User: The target is a bacterial barstar, with this sequence: MTNGSVPFKQVAIDASEIRDWPSFHAVFAKAFGFPDFYGRNMDAWIDSMTDLDDPSAGMSKVHSPPDGIVLVKVLNAKAFSKRCPEQYRALNDCSAFVNWRRLEQGSAPVLALSYHE

The starting binder is a nanobody: QVQLVESGGGLVQAGGSLRLSCTASGRTSDTVIVAWFRQAPGKERDRVSAITLSVGITWYHDSVKGRFTISRDNAKNTVYLQMNSLKPEDTAVYYCAAYVYSPRYGGLLTPYWGQGTQVTVSS

In silico complex, binder last:
């Protein structure tokens, strides 16, 4: 048994509230506290998530703890994947891309997804 | 298992163009990112470009921005690297890498690699 898990901050996303791209961005913007200038596209989503470990960036009100990650709990995920396959795949792809870009620049991953249901 | 085959490499004069292809086969449905890397003789393998397969968001190393364009054709399971304004320093073996994502295991997995394709840019 290891002496500990990576520290994390949980954010719950109720995916039953996601039906299309506008609702995807509205749900994430509310849950993470993205600023009013949030561009509501996946480029903006990636930028906001990339800075989850930097409170001074002003891109989110949710931040990872030191040496930790933000764990995104996606509730109602099975129905979400069937109803919104485009948004579901984009969530997977862009979450991976946030961490990929950070790792290639020598930074630690910042984000993980946990699908429920 | 994902298998990747690169093609389109060759010899080209400086200022010329080539288009590389990376075609995936096998269990491709969970692939989320495809990236191009290159390795010149005696040097470390460097990142060149990457694309997210679902939304098409791209990344470019500064040394290739404005000259190289990554794109995908999901129907053919193929990612392309259009290389324009080629320079001798672009000479390298080019590899594609396919990253498989599994939310169950919390993220980015070790990529599958192609065999590489040689690009040689002469003066």
């Amino acid at each position: 048994m290891t002496n500990g898990s990576v520290p994390f901050k949980q954010v719950a996303i109720d995916a039953s509230e996601i039906r299309d791209w506008p609702s995807f961005h509205a749900v994430f913007a509310k849950a993470f506290g993205f600023p009013d200038f949030y561009g509501r596209n996946m480029d903006a989503w990636i930028d906001s998530m990339t800075d989850l470990d930097d409170p001074s960036a002003g891109m989110s009100k949710v931040h990872s703890p030191p040496d930790g990650i933000v764990l995104v709990k996606v509730l109602n995920a099975k129905a979400f994947s069937k109803r919104c396959p485009e948004q579901y795949r984009a969530l997977n792809d862009c979450s991976a891309f946030v961490n990929w870009r950070r790792l290639e620049q020598g930074s630690a991953p910042v984000l993980a997804l946990s699908y429920h249901e | 298992q994902v298998q990747l085959v690169e093609s389109g490499g060759g010899l080209v004069q400086a200022g010329g163009s080539l288009r590389l292809s990376c075609t995936a086969s096998g269990r491709t449905s969970d692939t989320v990112i495809v990236a191009w890397f290159r390795q010149a003789p005696g040097k470390e393998r460097d990142r060149v470009s990457a694309i997210t397969l679902s939304v098409g968001i791209t990344w470019y190393h500064d040394s290739v921005k404005g000259r190289f364009t990554i794109s995908r054709d999901n129907a053919k399971n193929t990612v392309y690297l259009q290389m324009n304004s080629l320079k001798p320093e672009d000479t390298a073996v080019y590899y594609c890498a396919a990253y498989v994502y599994s939310p169950r295991y919390g993220g980015l997995l070790t990529p599958y690699w192609g065999q590489g394709t040689q690009v040689t840019v002469s003066s």

What is the site like?

Model: It is a mostly helical face of the target, including Asp93, Phe97 and Trp100, beside a strand carrying Leu113. All structures and binding changes here are computed, not measured.

User: Should serine in place of the binder's Asp30 be avoided?

Model: Not necessarily; it is predicted to be neutral. Neither side chain at this CDR1 position keeps contact with the target. The starting design stays.

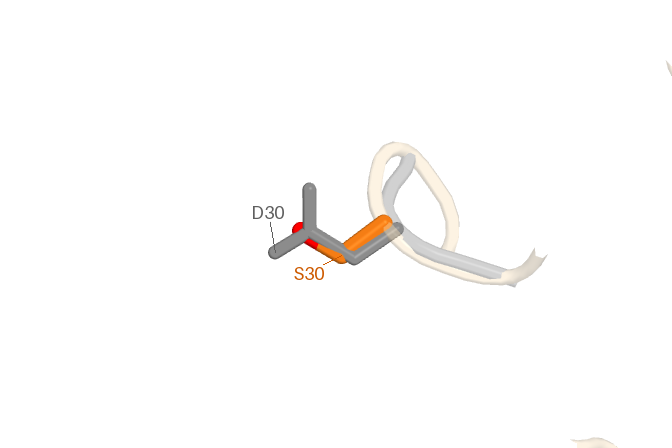
Serine (orange) in place of Asp30 (gray), with no target residue (blue in other close-ups) near enough to draw. Each close-up shows one of several predicted models, with close polar atoms joined by dashes; a bond that most other predictions lack is treated as absent in the text.

User: What does tryptophan in place of Ile57 do to affinity?

Model: It sharply lowers predicted affinity. In CDR2, isoleucine rests against the target's Met42, Asp43 and Ile46. Tryptophan hydrogen-bonds to Asp43 and touches Ile46 and Phe97, but binder Ser54 loses a hydrogen bond to target Asp93. The bulky ring may unsettle the loop.

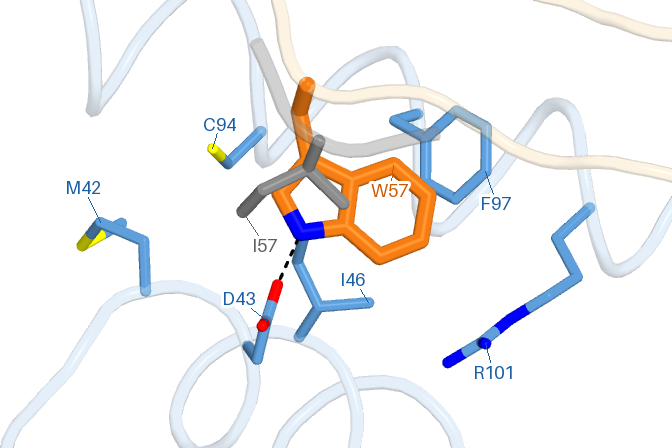
Tryptophan in place of Ile57, with target Met42, Asp43, Ile46 and Phe97.

User: Are proline in place of Leu53 and tyrosine in place of Ile57 expected to increase affinity?

Model: No; a large decrease is expected. Proline loses leucine's faint contact with target Asp93, while tyrosine keeps target Met42 and trades Asp43 and Ile46 for Cys94. Binder Ser54 loses its hydrogen bonds to Asp93. Either swap could be responsible.

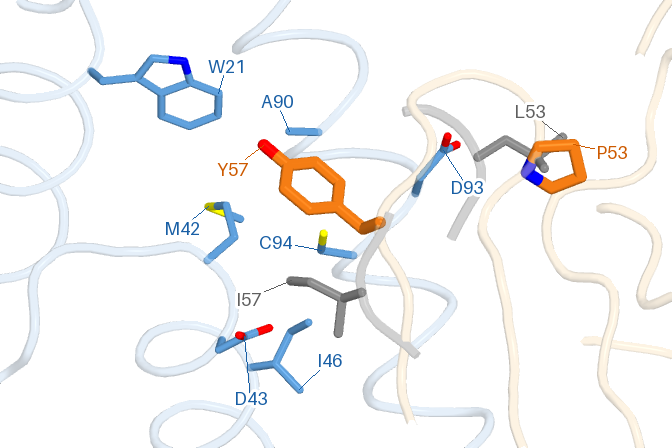
Proline in place of Leu53 and tyrosine in place of Ile57, with target Met42, Asp93 and Cys94.

User: Does the mutant with aspartate in place of Thr52 bind more tightly than the starting design?

Model: No, far less tightly, by prediction. This CDR2 threonine lies against target Phe97. The mutant cannot be placed reliably, so repulsion from target Asp93 is only a plausible guess.

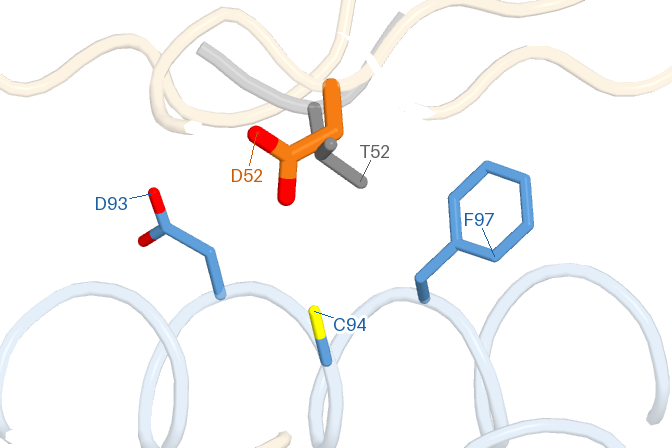
Aspartate in place of Thr52, with target Asp93, Cys94 and Phe97.

User: Should isoleucine in place of Leu53 with phenylalanine in place of Tyr99 be avoided?

Model: Yes, predicted binding drops. Position 53 still only grazes target Asp93. In CDR3, phenylalanine stays against target Trp100 but lacks tyrosine's hydrogen bond to it. That may matter, though neither swap is isolated.

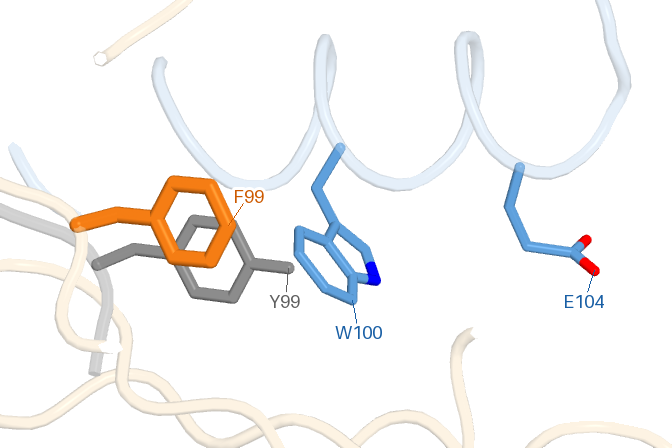
Phenylalanine in place of Tyr99, with target Trp100 and Glu104.

User: What do phenylalanine in place of Tyr101 and valine in place of Pro103 do to affinity?

Model: They raise predicted affinity, making this the best design so far. In CDR3, phenylalanine keeps the target's Asn92 and Leu113 but leaves Ala96, and valine meets target Tyr115 as proline does. These contacts do not explain the gain, and both swaps carry forward.

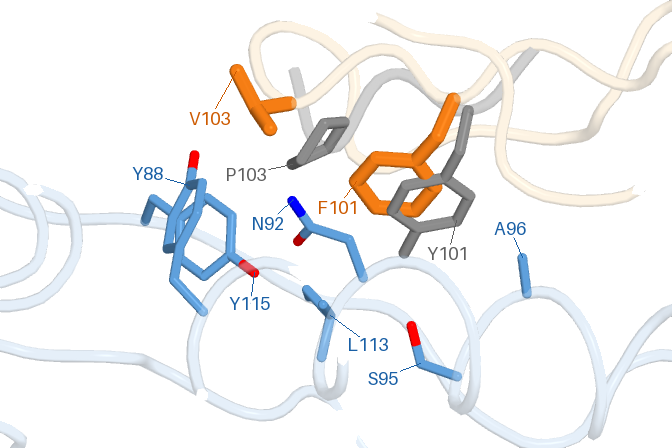
Phenylalanine in place of Tyr101 and valine in place of Pro103, with target Asn92, Leu113 and Tyr115.

User: Are tyrosine in place of Val32 and leucine in place of Tyr99 expected to increase affinity?

Model: No; a steep decrease is expected. Position 32, in CDR1, trades target Asp93 for Ala96. Leucine touches target Trp100 without tyrosine's hydrogen bond, and binder Val103 leaves target Tyr115. The two swaps' effects cannot be separated.

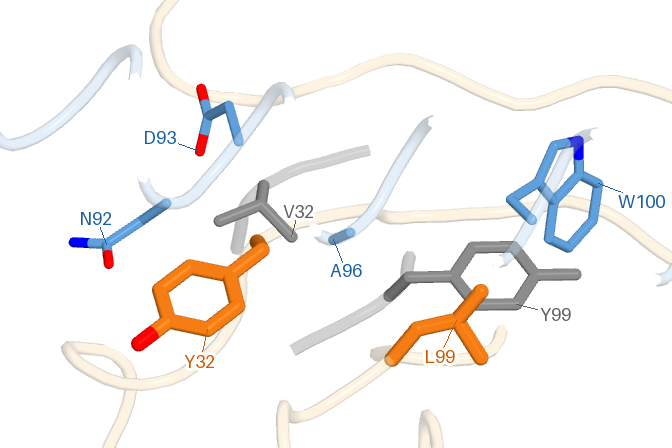
Tyrosine in place of Val32 and leucine in place of Tyr99, with target Asn92, Asp93, Ala96 and Trp100.

User: With glycine in place of Ile33 and proline in place of Ser54, is binding tighter than in the best design so far?

Model: No, it is predicted to be far weaker. Binder Ile33 covers the target's Ala96, Phe97 and Trp100, and Ser54's backbone hydrogen-bonds to target Asp93. Glycine has no side chain and proline no backbone NH, so either could hurt, but the mutant's placement is too uncertain to tell.

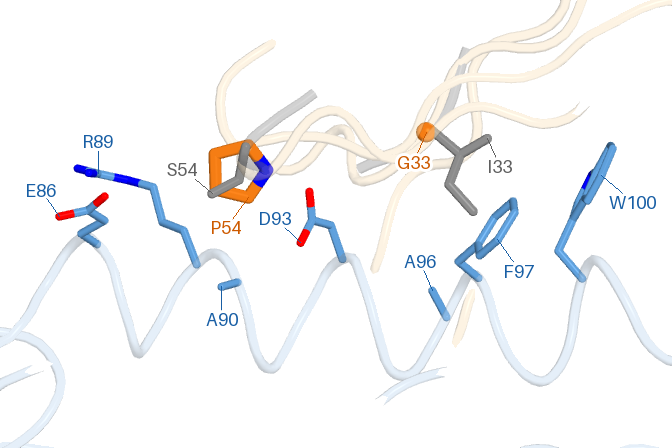
Glycine in place of Ile33 and proline in place of Ser54, laid onto the earlier design's pose, with target Asp93, Phe97 and Trp100.

User: Should threonine in place of Phe101 be avoided?

Model: No, it boosts predicted binding and joins the best design so far. Phenylalanine touches the target's Asn92 and Leu113, whereas threonine makes no lasting contact. The binder shifts: its Val32 gains target Ala96 and its Val55 gains Arg89 and Asp93, while some other contacts lapse. Removing the ring may let it settle better.

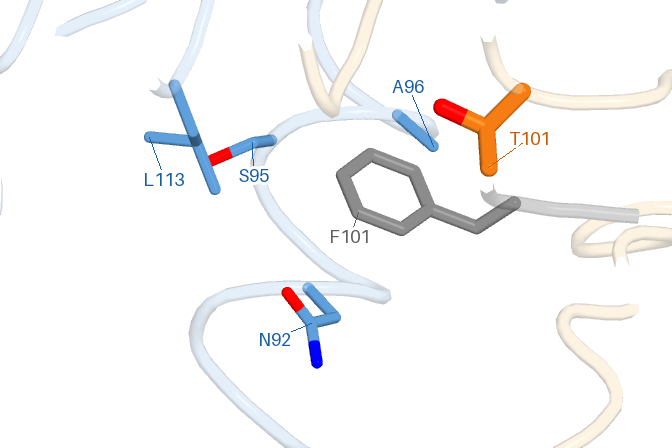
Threonine in place of Phe101, with target Asn92, Ala96 and Leu113.

User: What does glutamine in place of Val55 do to affinity?

Model: It greatly lowers predicted affinity. This CDR2 valine nestles against the target's Arg89, Ala90 and Asp93. Glutamine keeps the backbone hydrogen bond to Asp93 but loses Arg89, suggesting that a compact, nonpolar side chain fits better.

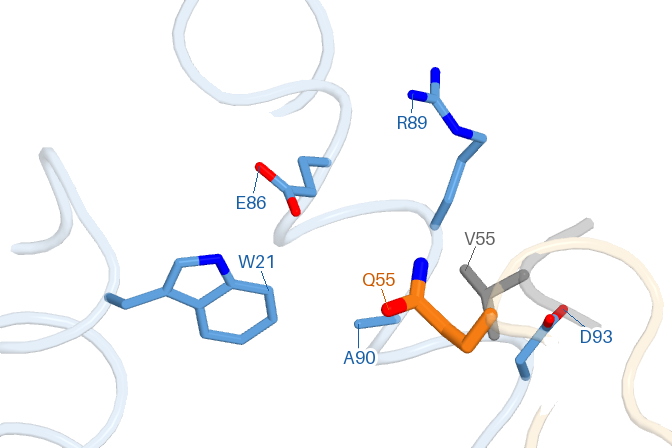
Glutamine in place of Val55, with target Arg89, Ala90 and Asp93.

User: Is arginine in place of Tyr99 expected to increase affinity?

Model: No; a large decrease is expected. Tyrosine leans on target Trp100, and the mutant has no dependable modelled position. A flexible, charged chain probably substitutes poorly for that ring.

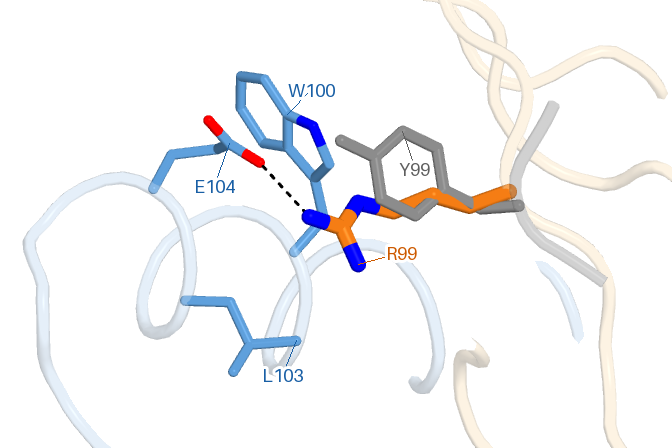
Arginine in place of Tyr99, with target Trp100, Leu103 and Glu104.

User: Does the mutant with isoleucine in place of Thr52 bind more tightly than the best design so far?

Model: No, less tightly, as modelled. Threonine now hydrogen-bonds to target Asp93 as well as touching Phe97. Isoleucine meets the target's Cys94 and Phe97 in a shifted pose, and the missing hydroxyl is a likely cost.

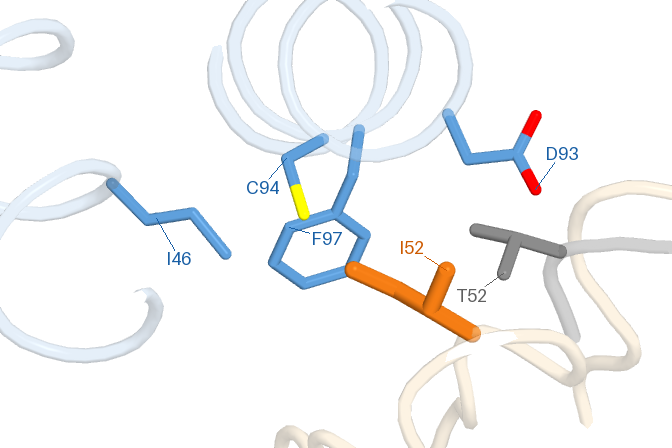
Isoleucine in place of Thr52, with target Asp93, Cys94 and Phe97.

User: Should threonine in place of Ser54 with lysine in place of Leu109 be avoided?

Model: Yes, predicted binding drops steeply. Threonine adds a hydrogen bond to target Asp93, but lysine gives up leucine's hydrophobic contact with the target's Ala96 and Trp100. Nearby in CDR3, Tyr105 and Gly106 lose contacts with the target's strands. Lysine looks the likelier cause, though it is not tested alone.

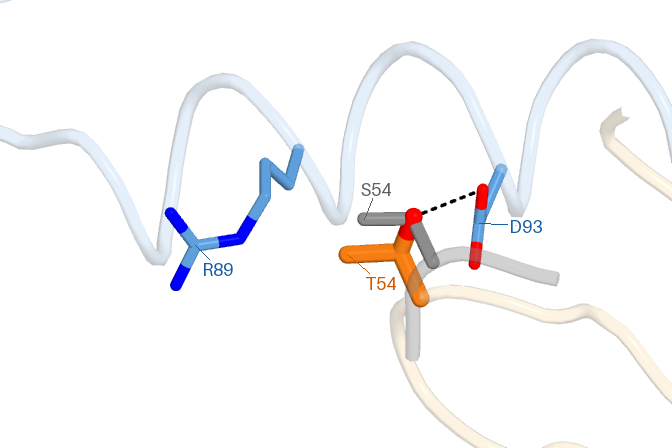
Threonine in place of Ser54, with target Arg89 and Asp93.

User: What does methionine in place of Arg104 do to affinity?

Model: Nothing meaningful; predicted affinity holds steady. Either residue at this CDR3 position merely brushes target Leu113, and arginine stays.

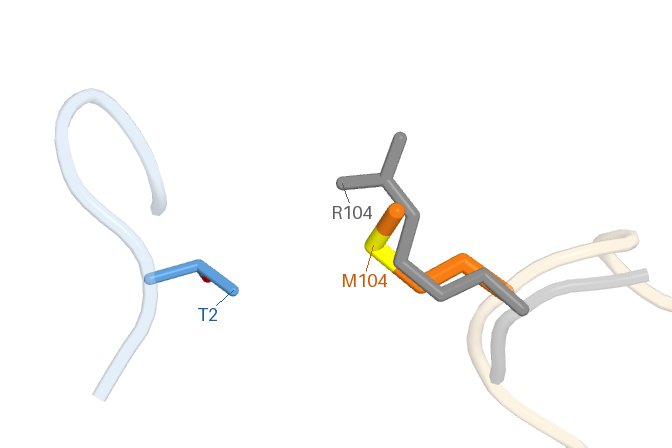
Methionine in place of Arg104, with target Thr2.

User: Is glutamine in place of Arg104 expected to increase affinity?

Model: No; no change is expected, and the swap is not kept. Glutamine also just skims target Leu113, so charge here seems unimportant.

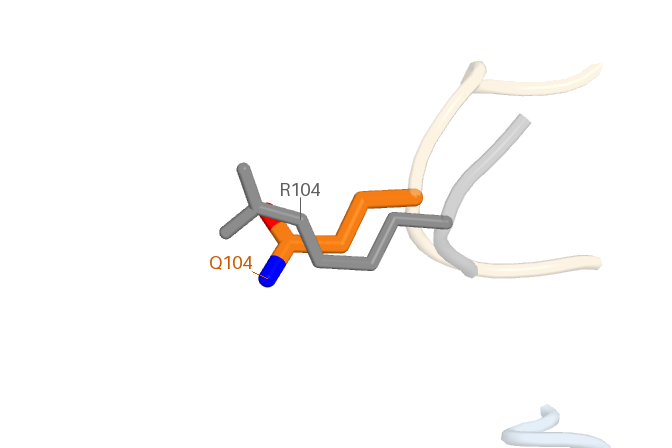
Glutamine in place of Arg104, with no target residue near enough to draw.

User: With valine in place of Thr52 and alanine in place of Ser54, is binding tighter than in the best design so far?

Model: No, computed binding is much weaker. Contacts with the target's Arg89, Asp93 and Phe97 persist, but binder positions 52, 54 and 55 all lose their hydrogen bonds to Asp93. Similar shape apparently cannot replace that polar network.

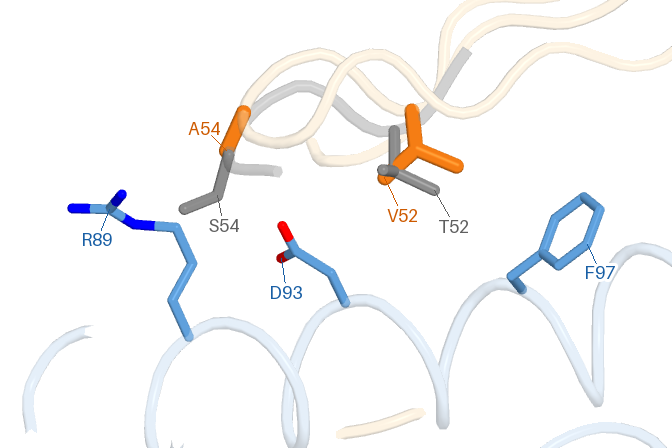
Valine in place of Thr52 and alanine in place of Ser54, with target Arg89, Asp93 and Phe97.

User: Should aspartate in place of Gly106 be avoided?

Model: Yes, predicted binding drops. Aspartate keeps this CDR3 glycine's backbone hydrogen bond with target Leu113 and adds packing against Leu113 and Tyr115. The contacts leave the loss unexplained; charge beside nonpolar groups or backbone strain might contribute.

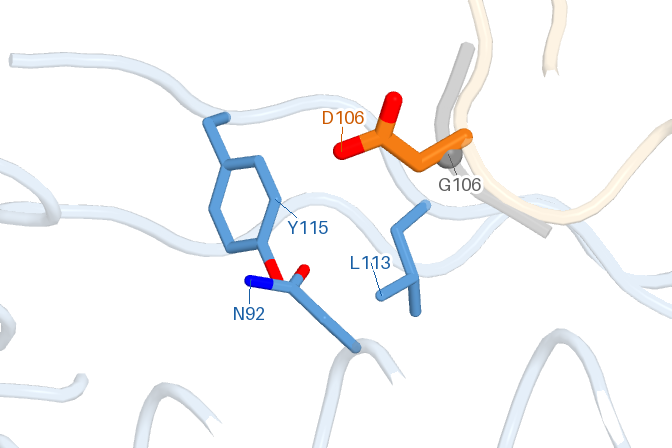
Aspartate in place of Gly106, with target Asn92, Leu113 and Tyr115.

User: What does arginine in place of Thr52 do to affinity?

Model: It lowers predicted affinity severely. Arginine keeps target Phe97 but, despite its opposite charge, loses threonine's hold on Asp93. Binder Ser54 and Val55 lose their backbone bonds to that aspartate too, suggesting arginine is too large.

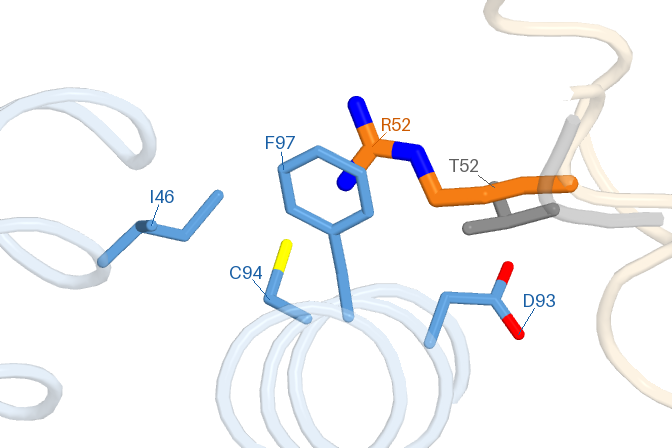
Arginine in place of Thr52, with target Asp93, Cys94 and Phe97.

User: Which design is best overall?

Model: The one with threonine in place of Tyr101 and valine in place of Pro103. It is predicted to bind far better than the start, with a confidently modelled interface: QVQLVESGGGLVQAGGSLRLSCTASGRTSDTVIVAWFRQAPGKERDRVSAITLSVGITWYHDSVKGRFTISRDNAKNTVYLQMNSLKPEDTAVYYCAAYVTSVRYGGLLTPYWGQGTQVTVSS

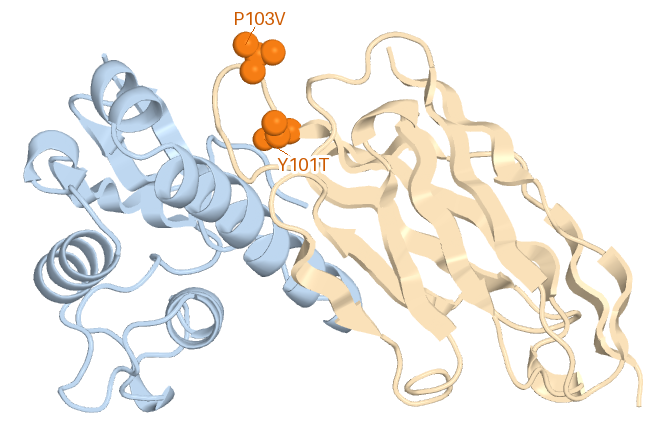
The final complex, target pale blue and binder pale orange, with binder Thr101 and Val103 as orange spheres.

User: What does this target want from a binder?

Model: The predictions favor hydrogen bonds around target Asp93, from binder Thr52 and the backbones of Ser54 and Val55. That seems to call for a small hydroxyl-bearing side chain at 52 and a compact, nonpolar one at 55. They also favor hydrophobic cover for the target's Ala96, Phe97 and Trp100, supplied by binder Ile33, Ile57, Trp59, Tyr99 and Leu109. Along the target's strands, binder Tyr105 provides an aromatic ring and Gly106 a backbone hydrogen bond. At binder position 101, threonine is preferred to a ring, while 30 and 104 tolerate the swaps tried.

They disfavor charged or purely nonpolar residues at binder position 52, glutamine at 55, tryptophan at 57, arginine at 99 and aspartate at 106. Paired swaps also caution, less directly, against replacing Ile33, Ser54 or Leu109.